Antibody substitutions against a plasmid stabilization protein

The target is a plasmid stabilization protein from Campylobacterales: MKIVYEEHFVKSLKNILSYIALDKKSAAKTFKSKLITHIGQIPNNPKMYKKSFYSNDETYRDMAFQGYTVTYKIEQTEIKILEIFKWQDK

The starting antibody Fv, with heavy and light chains each numbered sequentially, is: VH: EVQLVQSGAEVKKPGESLKISCKGSGYTSINDYIAWVRQMPGKGLEWMGMIDLANLMTRYSPSFQGQVTISADKSITTAYLQWSSLKASDTAMYYCARILHDTDDFGIYWGQGTLVTVSS VL: DIVMTQTPLSSPVTLGQPASISCRSSQSKNSFGQDIQVSWLQQRPGQPPRLLIYKNSNRFSGVPDRFSGSGAGTDFTLKISRVEAEDVGVYYCMQMSRDPPTFGGGTKVEIK

Folding the sequences together gives this model.
């Protein structure tokens, strides 16, 4: 299976990385590297993360990563990475 | 089988703090969400926010952001709703709801409610 | 926010007769471009809400078959084919397709 990064995800990730880089640029690089590595595991077990809260379509999944949620869609030949957003801190 | 048991009714004065609880039983999944819903006297239902039991992350409706704190203790399957300083306008029934989103199963299971009365 | 508008506000019904409750959403799509889906809740007097219908038309476990849901786009309907005394209460539509989840204003079903 191939991983495809959708435009909305890329734009949101750039904004998140810019926010992290305001504190420390090396933290933003580490965040991105670890995130891409975790996303890279999805084709090995596409249903390893739970169903997306905002979709009743089983093929939409939510991966939690360092206080963020990445929503992806499982398709026959590819994994589409759709969105990344932050839940509130507690 | 699936039960949510909420803490008992509270009578409070403005300015006091409060933490109410919602204990789940009869389920094993930690991939569920616990939501809190307000119902003011004689009014409809209002979504306050939720907590993801897998990672303890929270998300609030904009009108409740900063007004309450939602938290959980996974070891005892209990969620909490907390105010640092109650107002008379917080007088309401508060429900917790377990939202099952695992696999093909879908469900919303409700606690019995906690009546909070805030009067001066 | 997606606004859920219910009509009627009150539905007095003769026992054994049908009732129909309408819910209209302010949007038809979630952030993924999927159609929104509606759940229906029943709240009997003095009781917590309970789930009746999810994904527009699926009856939840233990819900009698006199309850049915339908709809698509922005228009959704809950029907009770033959109202019984225990059906008295307030019915809410609800969406969890777009953040934040929102409820309709409620429809009171009562026996006349």
């Amino acid at each position: 299976m191939k991983i495809v990064y959708e435009e909305h995800f890329v734009k949101s990730l750039k904004n998140i990385l810019s926010y992290i880089a305001l504190d420390k640029k090396s933290a933003a690089k580490t965040f991105k590297s670890k995130l891409i590595t975790h996303i890279g595991q999805i084709p090995n077990n596409p249903k390893m993360y739970k169903k997306s809260f905002y979709s009743n379509d089983e093929t939409y999944r939510d991966m939690a990563f360092q206080g963020y949620t990445v929503t992806y869609k499982i398709e026959q030949t590819e994994i589409k990475i759709l969105e990344i957003f932050k839940w509130q801190d507690k | 089988e699936v039960q949510l048991v909420q803490s008992g009714a509270e009578v409070k004065k403005p300015g006091e703090s409060l933490k109410i609880s919602c204990k789940g039983s009869g389920y094993t999944s930690i991939n569920d969400y616990i939501a809190w819903v307000r119902q003011m006297p004689g009014k409809g239902l209002e979504w306050m926010g939720m907590i993801d039991l897998a990672n303890l992350m929270t998300r609030y409706s904009p009108s409740f952001q900063g007004q309450v704190t939602i938290s959980a203790d996974k070891s005892i399957t209990t969620a909490y709703l907390q105010w640092s300083s109650l107002k008379a306008s917080d007088t309401a029934m508060y429900y917790c709801a377990r939202i099952l989103h695992d696999t093909d199963d879908f469900g919303i299971y409700w606690g019995q409610g906690t009546l909070v009365t805030v009067s001066s | 926010d997606i606004v859920m508008t219910q009509t009627p506000l009150s539905s007095p019904v003769t026992l054994g007769q049908p009732a129909s409750i309408s819910c209209r959403s302010s949007q038809s799509k979630n952030s993924f471009g999927q159609d929104i889906q509606v759940s229906w809740l029943q709240q009997r007097p003095g009781q917590p809400p309970r789930l009746l219908i999810y994904k527009n038309s699926n009856r939840f476990s233990g819900v009698p078959d006199r309850f049915s849901g339908s709809g698509a786009g922005t228009d959704f309907t809950l029907k009770i084919s033959r109202v019984e005394a225990e059906d008295v209460g307030v019915y809410y539509c609800m969406q969890m397709s777009r953040d934040p989840p929102t409820f309709g204003g409620g429809t009171k079903v009562e026996i006349k």

All structures and binding effects described here are predicted by computer, not measured in a lab.

What does light M96D do? Predicted binding stays about the same, so the starting design stands. Methionine and aspartate at this CDR-L3 position both rest against target F53, suggesting that the contact does not require a hydrophobic side chain.

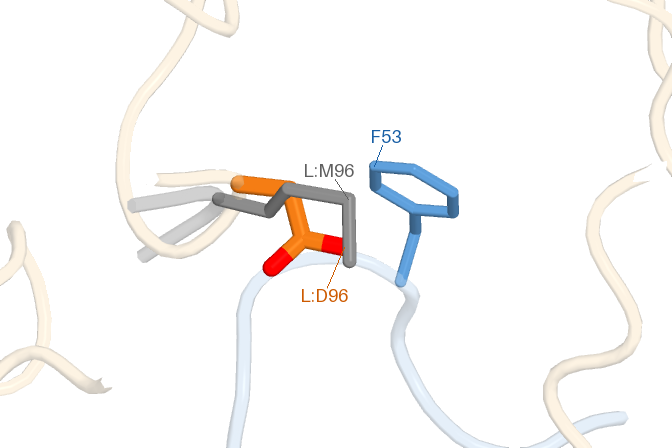
Light M96D beside target F53, with the old side chain gray, the new one orange and target residues blue. Each close-up shows one of several predicted models, with close polar atoms joined by dashes; the description keeps to bonds found in a majority of the models.

How does heavy D104W fare? It is predicted to weaken binding and is dropped. This CDR-H3 aspartate has no stable target contact, and the tryptophan variant cannot be placed reliably, so contacts do not explain the loss.

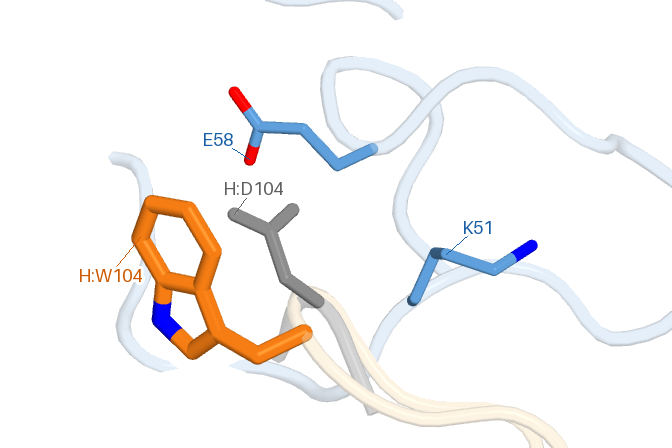
Heavy D104W with target K51 and E58.

What about light F32P, in CDR-L1? Predicted binding weakens. The phenylalanine lies against target Y60, T71 and L82, while the proline variant has no dependable pose. Proline removes the aromatic ring and constrains the backbone, and either could be responsible.

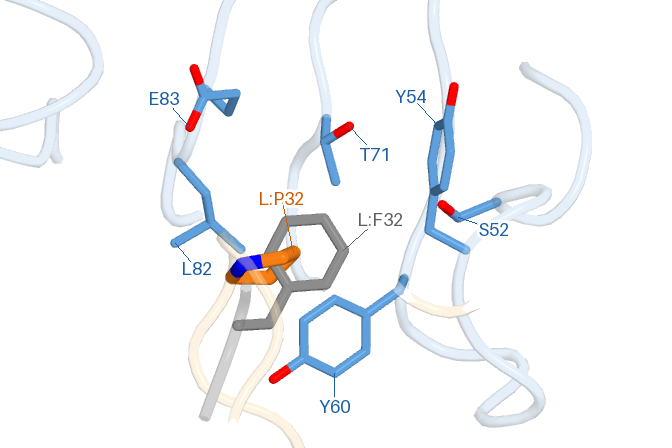
Light F32P with target Y60, T71 and L82.

What happens with heavy D104R + heavy F106Y + light N30R? The set is predicted to weaken binding. Neither heavy position has a steady target partner, but light N30 hydrogen-bonds to the backbone of target Y54. Arginine may disrupt that bond, though the new pose is uncertain and no single substitution can be blamed.

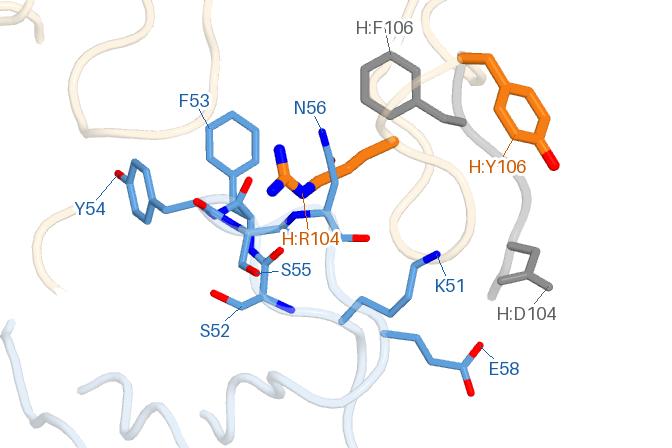
Heavy D104R + heavy F106Y laid onto the earlier design's pose, with target K51, F53 and E58.

Does light R98M make a difference? Predicted binding hardly moves, and arginine stays. Both side chains only graze target Y54 from CDR-L3, which may be why removing the charge matters little.

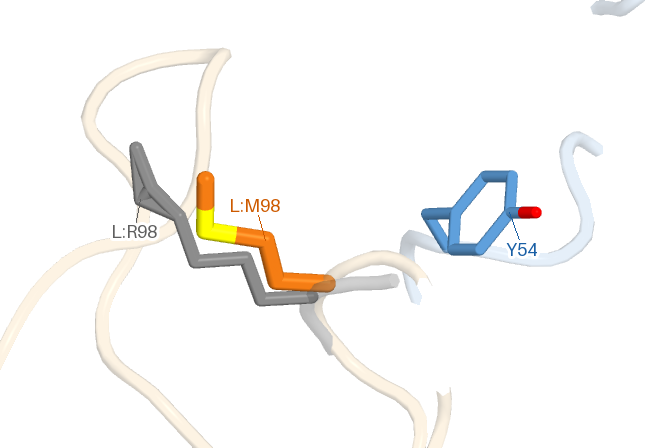
Light R98M with target Y54.

And heavy H101L, in CDR-H3? The prediction is essentially unchanged. Leucine keeps the histidine's contact with target F53, and its backbone adds a hydrogen bond to target K51, without clear benefit. Histidine is retained.

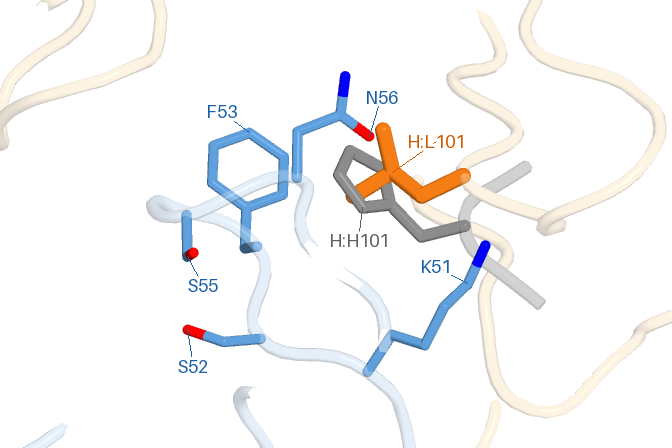
Heavy H101L with target K51 and F53.

What comes of heavy N55Q + heavy T103Y + light F32H? Weaker binding is predicted. Originally, heavy N55 and T103 just brush target A64 and K51, respectively, while light F32 meets target Y60, T71 and L82. A more polar histidine might suit that patch poorly, but three substitutions and an unreliable pose leave the cause open.

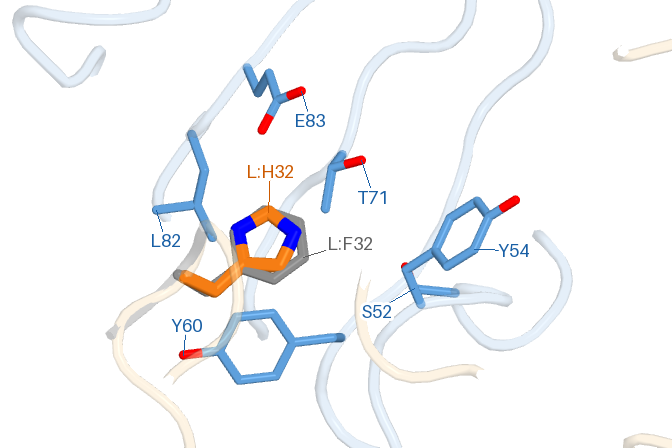
Light F32H with target Y60, T71 and L82.

How does light F32L compare? It leaves predicted binding about level, so the start remains the best design so far. Leucine preserves the contacts with target Y60, T71 and L82 and also reaches E83. An aromatic ring appears dispensable here.

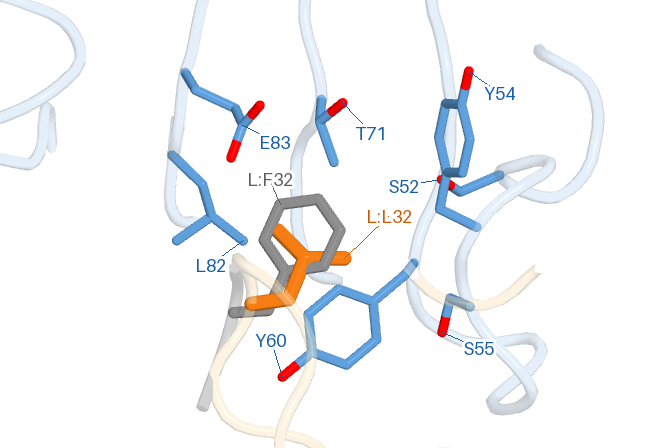
Light F32L with target Y60, T71, L82 and E83.

What does heavy T103D bring? It is predicted to strengthen binding and is carried forward. Where threonine only skims target K51, aspartate forms a salt bridge from CDR-H3 to target R61. It also sits against the negatively charged target E58, but the attraction seems to outweigh that repulsion. Elsewhere, heavy N55 settles against target A64, and the backbone of heavy Y60 bonds to target Q88.

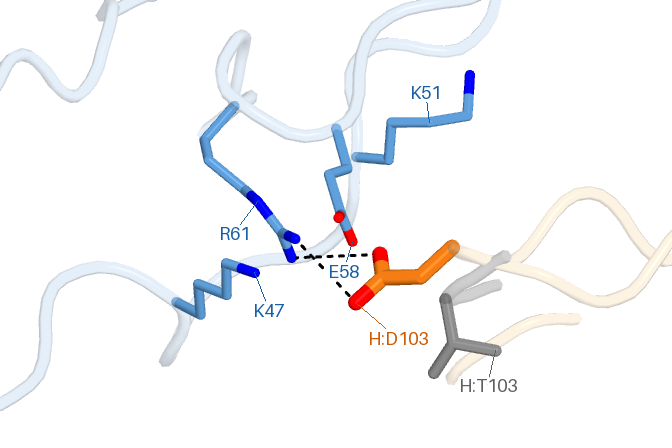
Heavy T103D with target K51, E58 and R61.

What follows from light S31K + light F32Y + light Q37E? This round is predicted to strengthen binding, and all three enter the best design so far. Position 31, previously without a steady partner, gains a salt bridge to target E83. Tyrosine keeps the phenylalanine's current contacts with target S55, Y60 and T71 but loses Y54, while position 37 stays against target N56. The new charge pair is a plausible cause, though it is not tested alone.

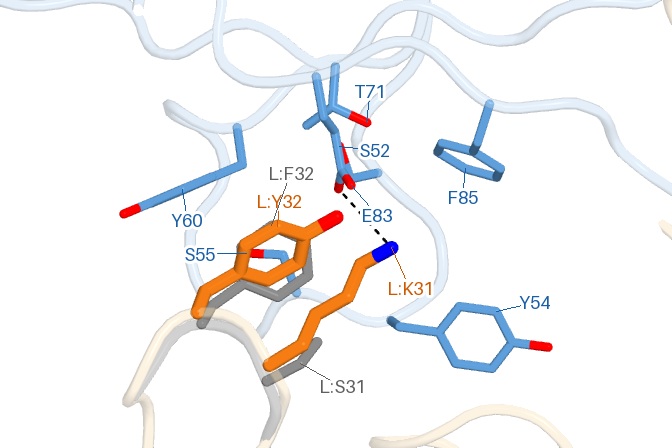
Light S31K + light F32Y with target S55, Y60, T71 and E83.

Where does light Y32M lead? Predicted binding weakens, so tyrosine stays. Methionine keeps target Y60 and T71 and trades S55 for Y54 and L82. However, light K31 loses its salt bridge to target E83, and light Q34 loses a hydrogen bond to the backbone of target N56. The cost may come through these neighbors.

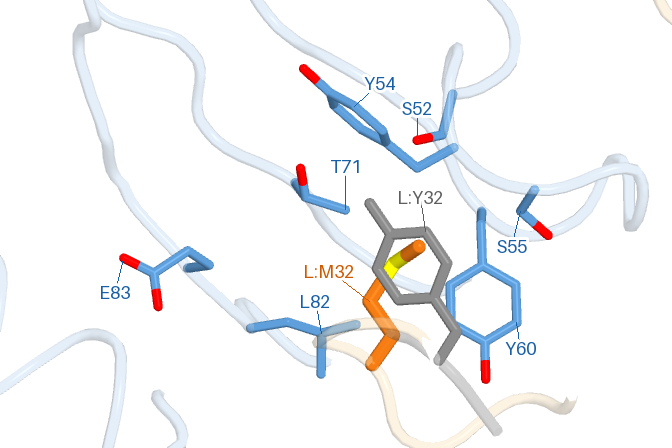
Light Y32M with target Y54, Y60, T71 and L82.

How about heavy M50R + heavy T58N + heavy D103W? The combination is predicted to weaken binding greatly and gives no trustworthy pose. In CDR-H2, M50 lies against target F53 and W87, while T58 only skirts target W87, Q88 and D89. Putting a charge in that aromatic patch and removing the aspartate that pairs with target R61 could both hurt, but their effects cannot be separated.

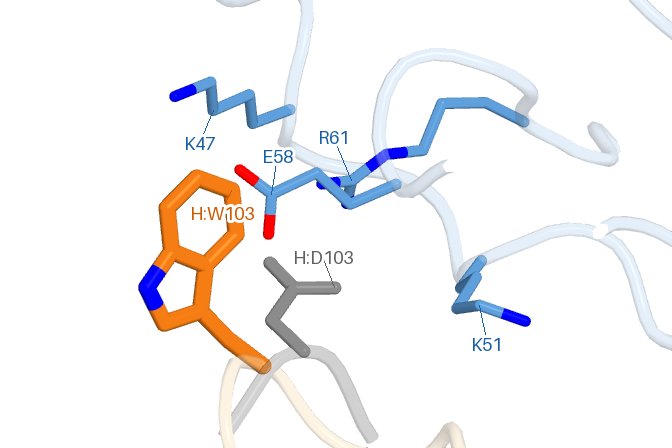
Heavy D103W with target E58 and R61.

What is the effect of heavy A54D + heavy R59Y + light E37Q? Predicted binding is much the same, and the set is not kept. Each position holds its old partner: heavy 54 faintly touches target K50, heavy 59 meets target W87, and light 37 meets target N56. A level result can conceal opposing effects.

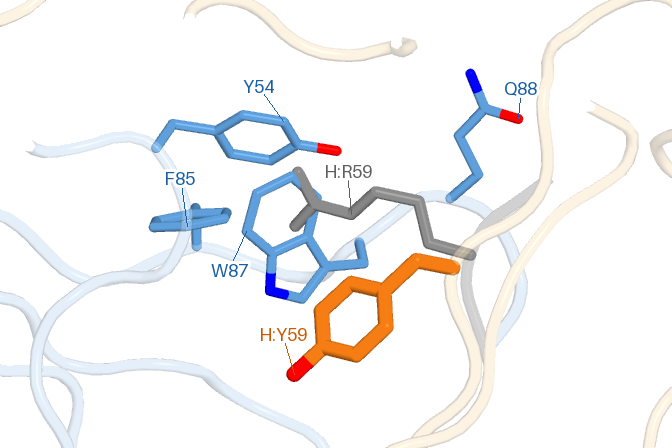
Heavy R59Y with target Y54, F85 and W87.

What does light E37Q do alone? It is predicted to strengthen binding, so the starting glutamine returns to the best design so far. Both side chains touch target N56, but with the neutral amide, light Q34 gains a hydrogen bond to target D57, and light Y32 swaps target T71 for Y54. Removing a negative charge near this acidic loop may help. The result also suggests that the previous round's heavy substitutions together cancel this benefit.

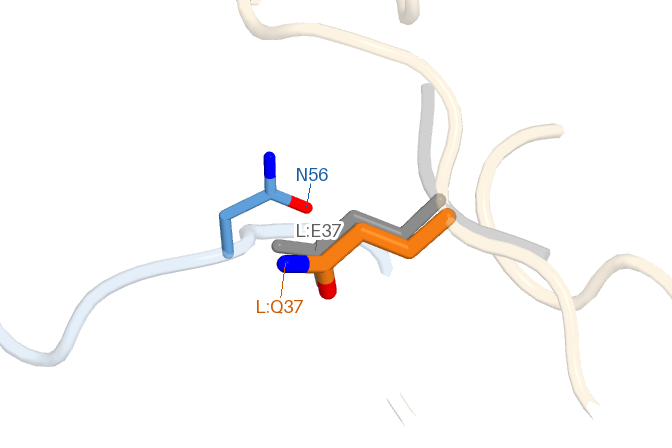
Light E37Q with target N56.

How does light P100M turn out? Much weaker binding is predicted, and proline stays. It makes only glancing contact with target Y54, and methionine has no stable contact. Elsewhere, heavy I99 loses target F53 and light Q34 loses packing against target N56, despite gains around target W87. Proline probably matters by shaping CDR-L3.

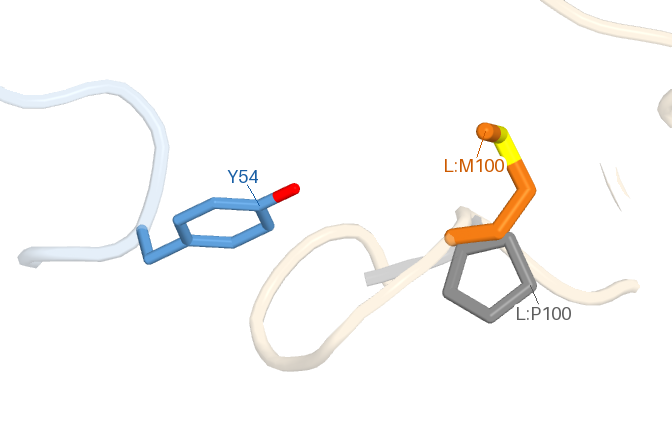
Light P100M with target Y54.

What results from heavy R59I + heavy D103S + light Q37N? Together they are predicted to weaken binding. Isoleucine still touches target W87, but serine gives up the salt bridge to target R61, and the shorter asparagine scarcely reaches target N56. The lost bridge fits the earlier gain from aspartate, although any of the three could contribute.

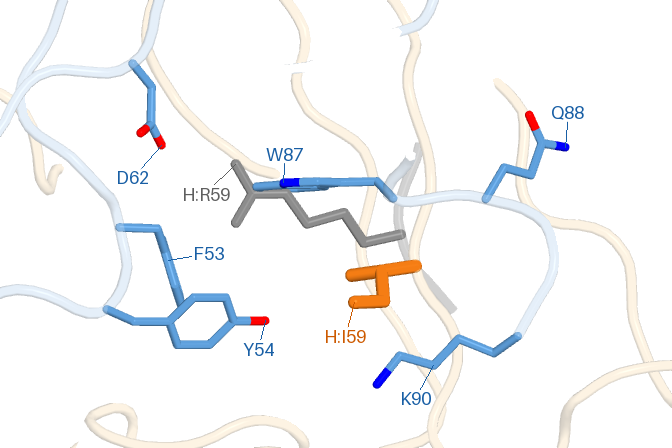
Heavy R59I with target Y54, D62 and W87.

And heavy R59T by itself? It is predicted to weaken binding, so arginine remains in CDR-H2. Threonine keeps the contact with target W87, while light D99 loses its own and several heavy residues gain one. These mixed shifts offer no clear explanation, though arginine's length or charge may matter.

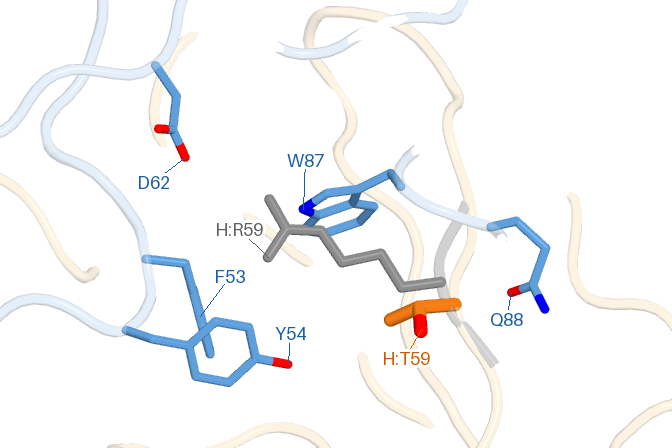
Heavy R59T with target Y54, D62 and W87.

The best design overall carries heavy T103D + light S31K + light F32Y. Its interface is modelled with confidence, and it is predicted to bind far more strongly than the start: VH: EVQLVQSGAEVKKPGESLKISCKGSGYTSINDYIAWVRQMPGKGLEWMGMIDLANLMTRYSPSFQGQVTISADKSITTAYLQWSSLKASDTAMYYCARILHDDDDFGIYWGQGTLVTVSS VL: DIVMTQTPLSSPVTLGQPASISCRSSQSKNKYGQDIQVSWLQQRPGQPPRLLIYKNSNRFSGVPDRFSGSGAGTDFTLKISRVEAEDVGVYYCMQMSRDPPTFGGGTKVEIK

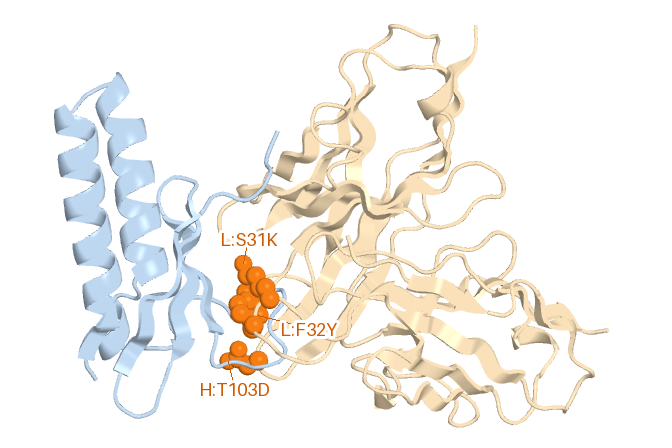
The final complex, with the target pale blue, the binder pale orange and side chains that differ from the start as orange spheres.

The predictions favor a binder that surrounds the target's aromatic residues and pairs with nearby charges. Heavy Y33, M50, I99 and H101 and light M96 gather around target F53, mostly with hydrophobic or aromatic side chains, although heavy 101 tolerates leucine and light 96 aspartate. Light N30 and D99 hydrogen-bond to target Y54, and heavy R59 lies against target W87. The favored charges are aspartate at heavy 103 for target R61, aspartate at heavy 52 for target K50 and lysine at light 31 for target E83. Only the first is supported by a substitution made alone.

In CDR-L1, the predictions favor neutral glutamine at light 37 beside target N56, and a sizable side chain at light 32 against target Y60. There, leucine matches phenylalanine, while tyrosine does better than methionine. They argue against proline at light 32, glutamate at light 37, threonine at heavy 59, tryptophan at heavy 104 and especially methionine in place of light P100. Those last two positions hardly touch the target, so a lack of contacts does not make a residue safe to replace.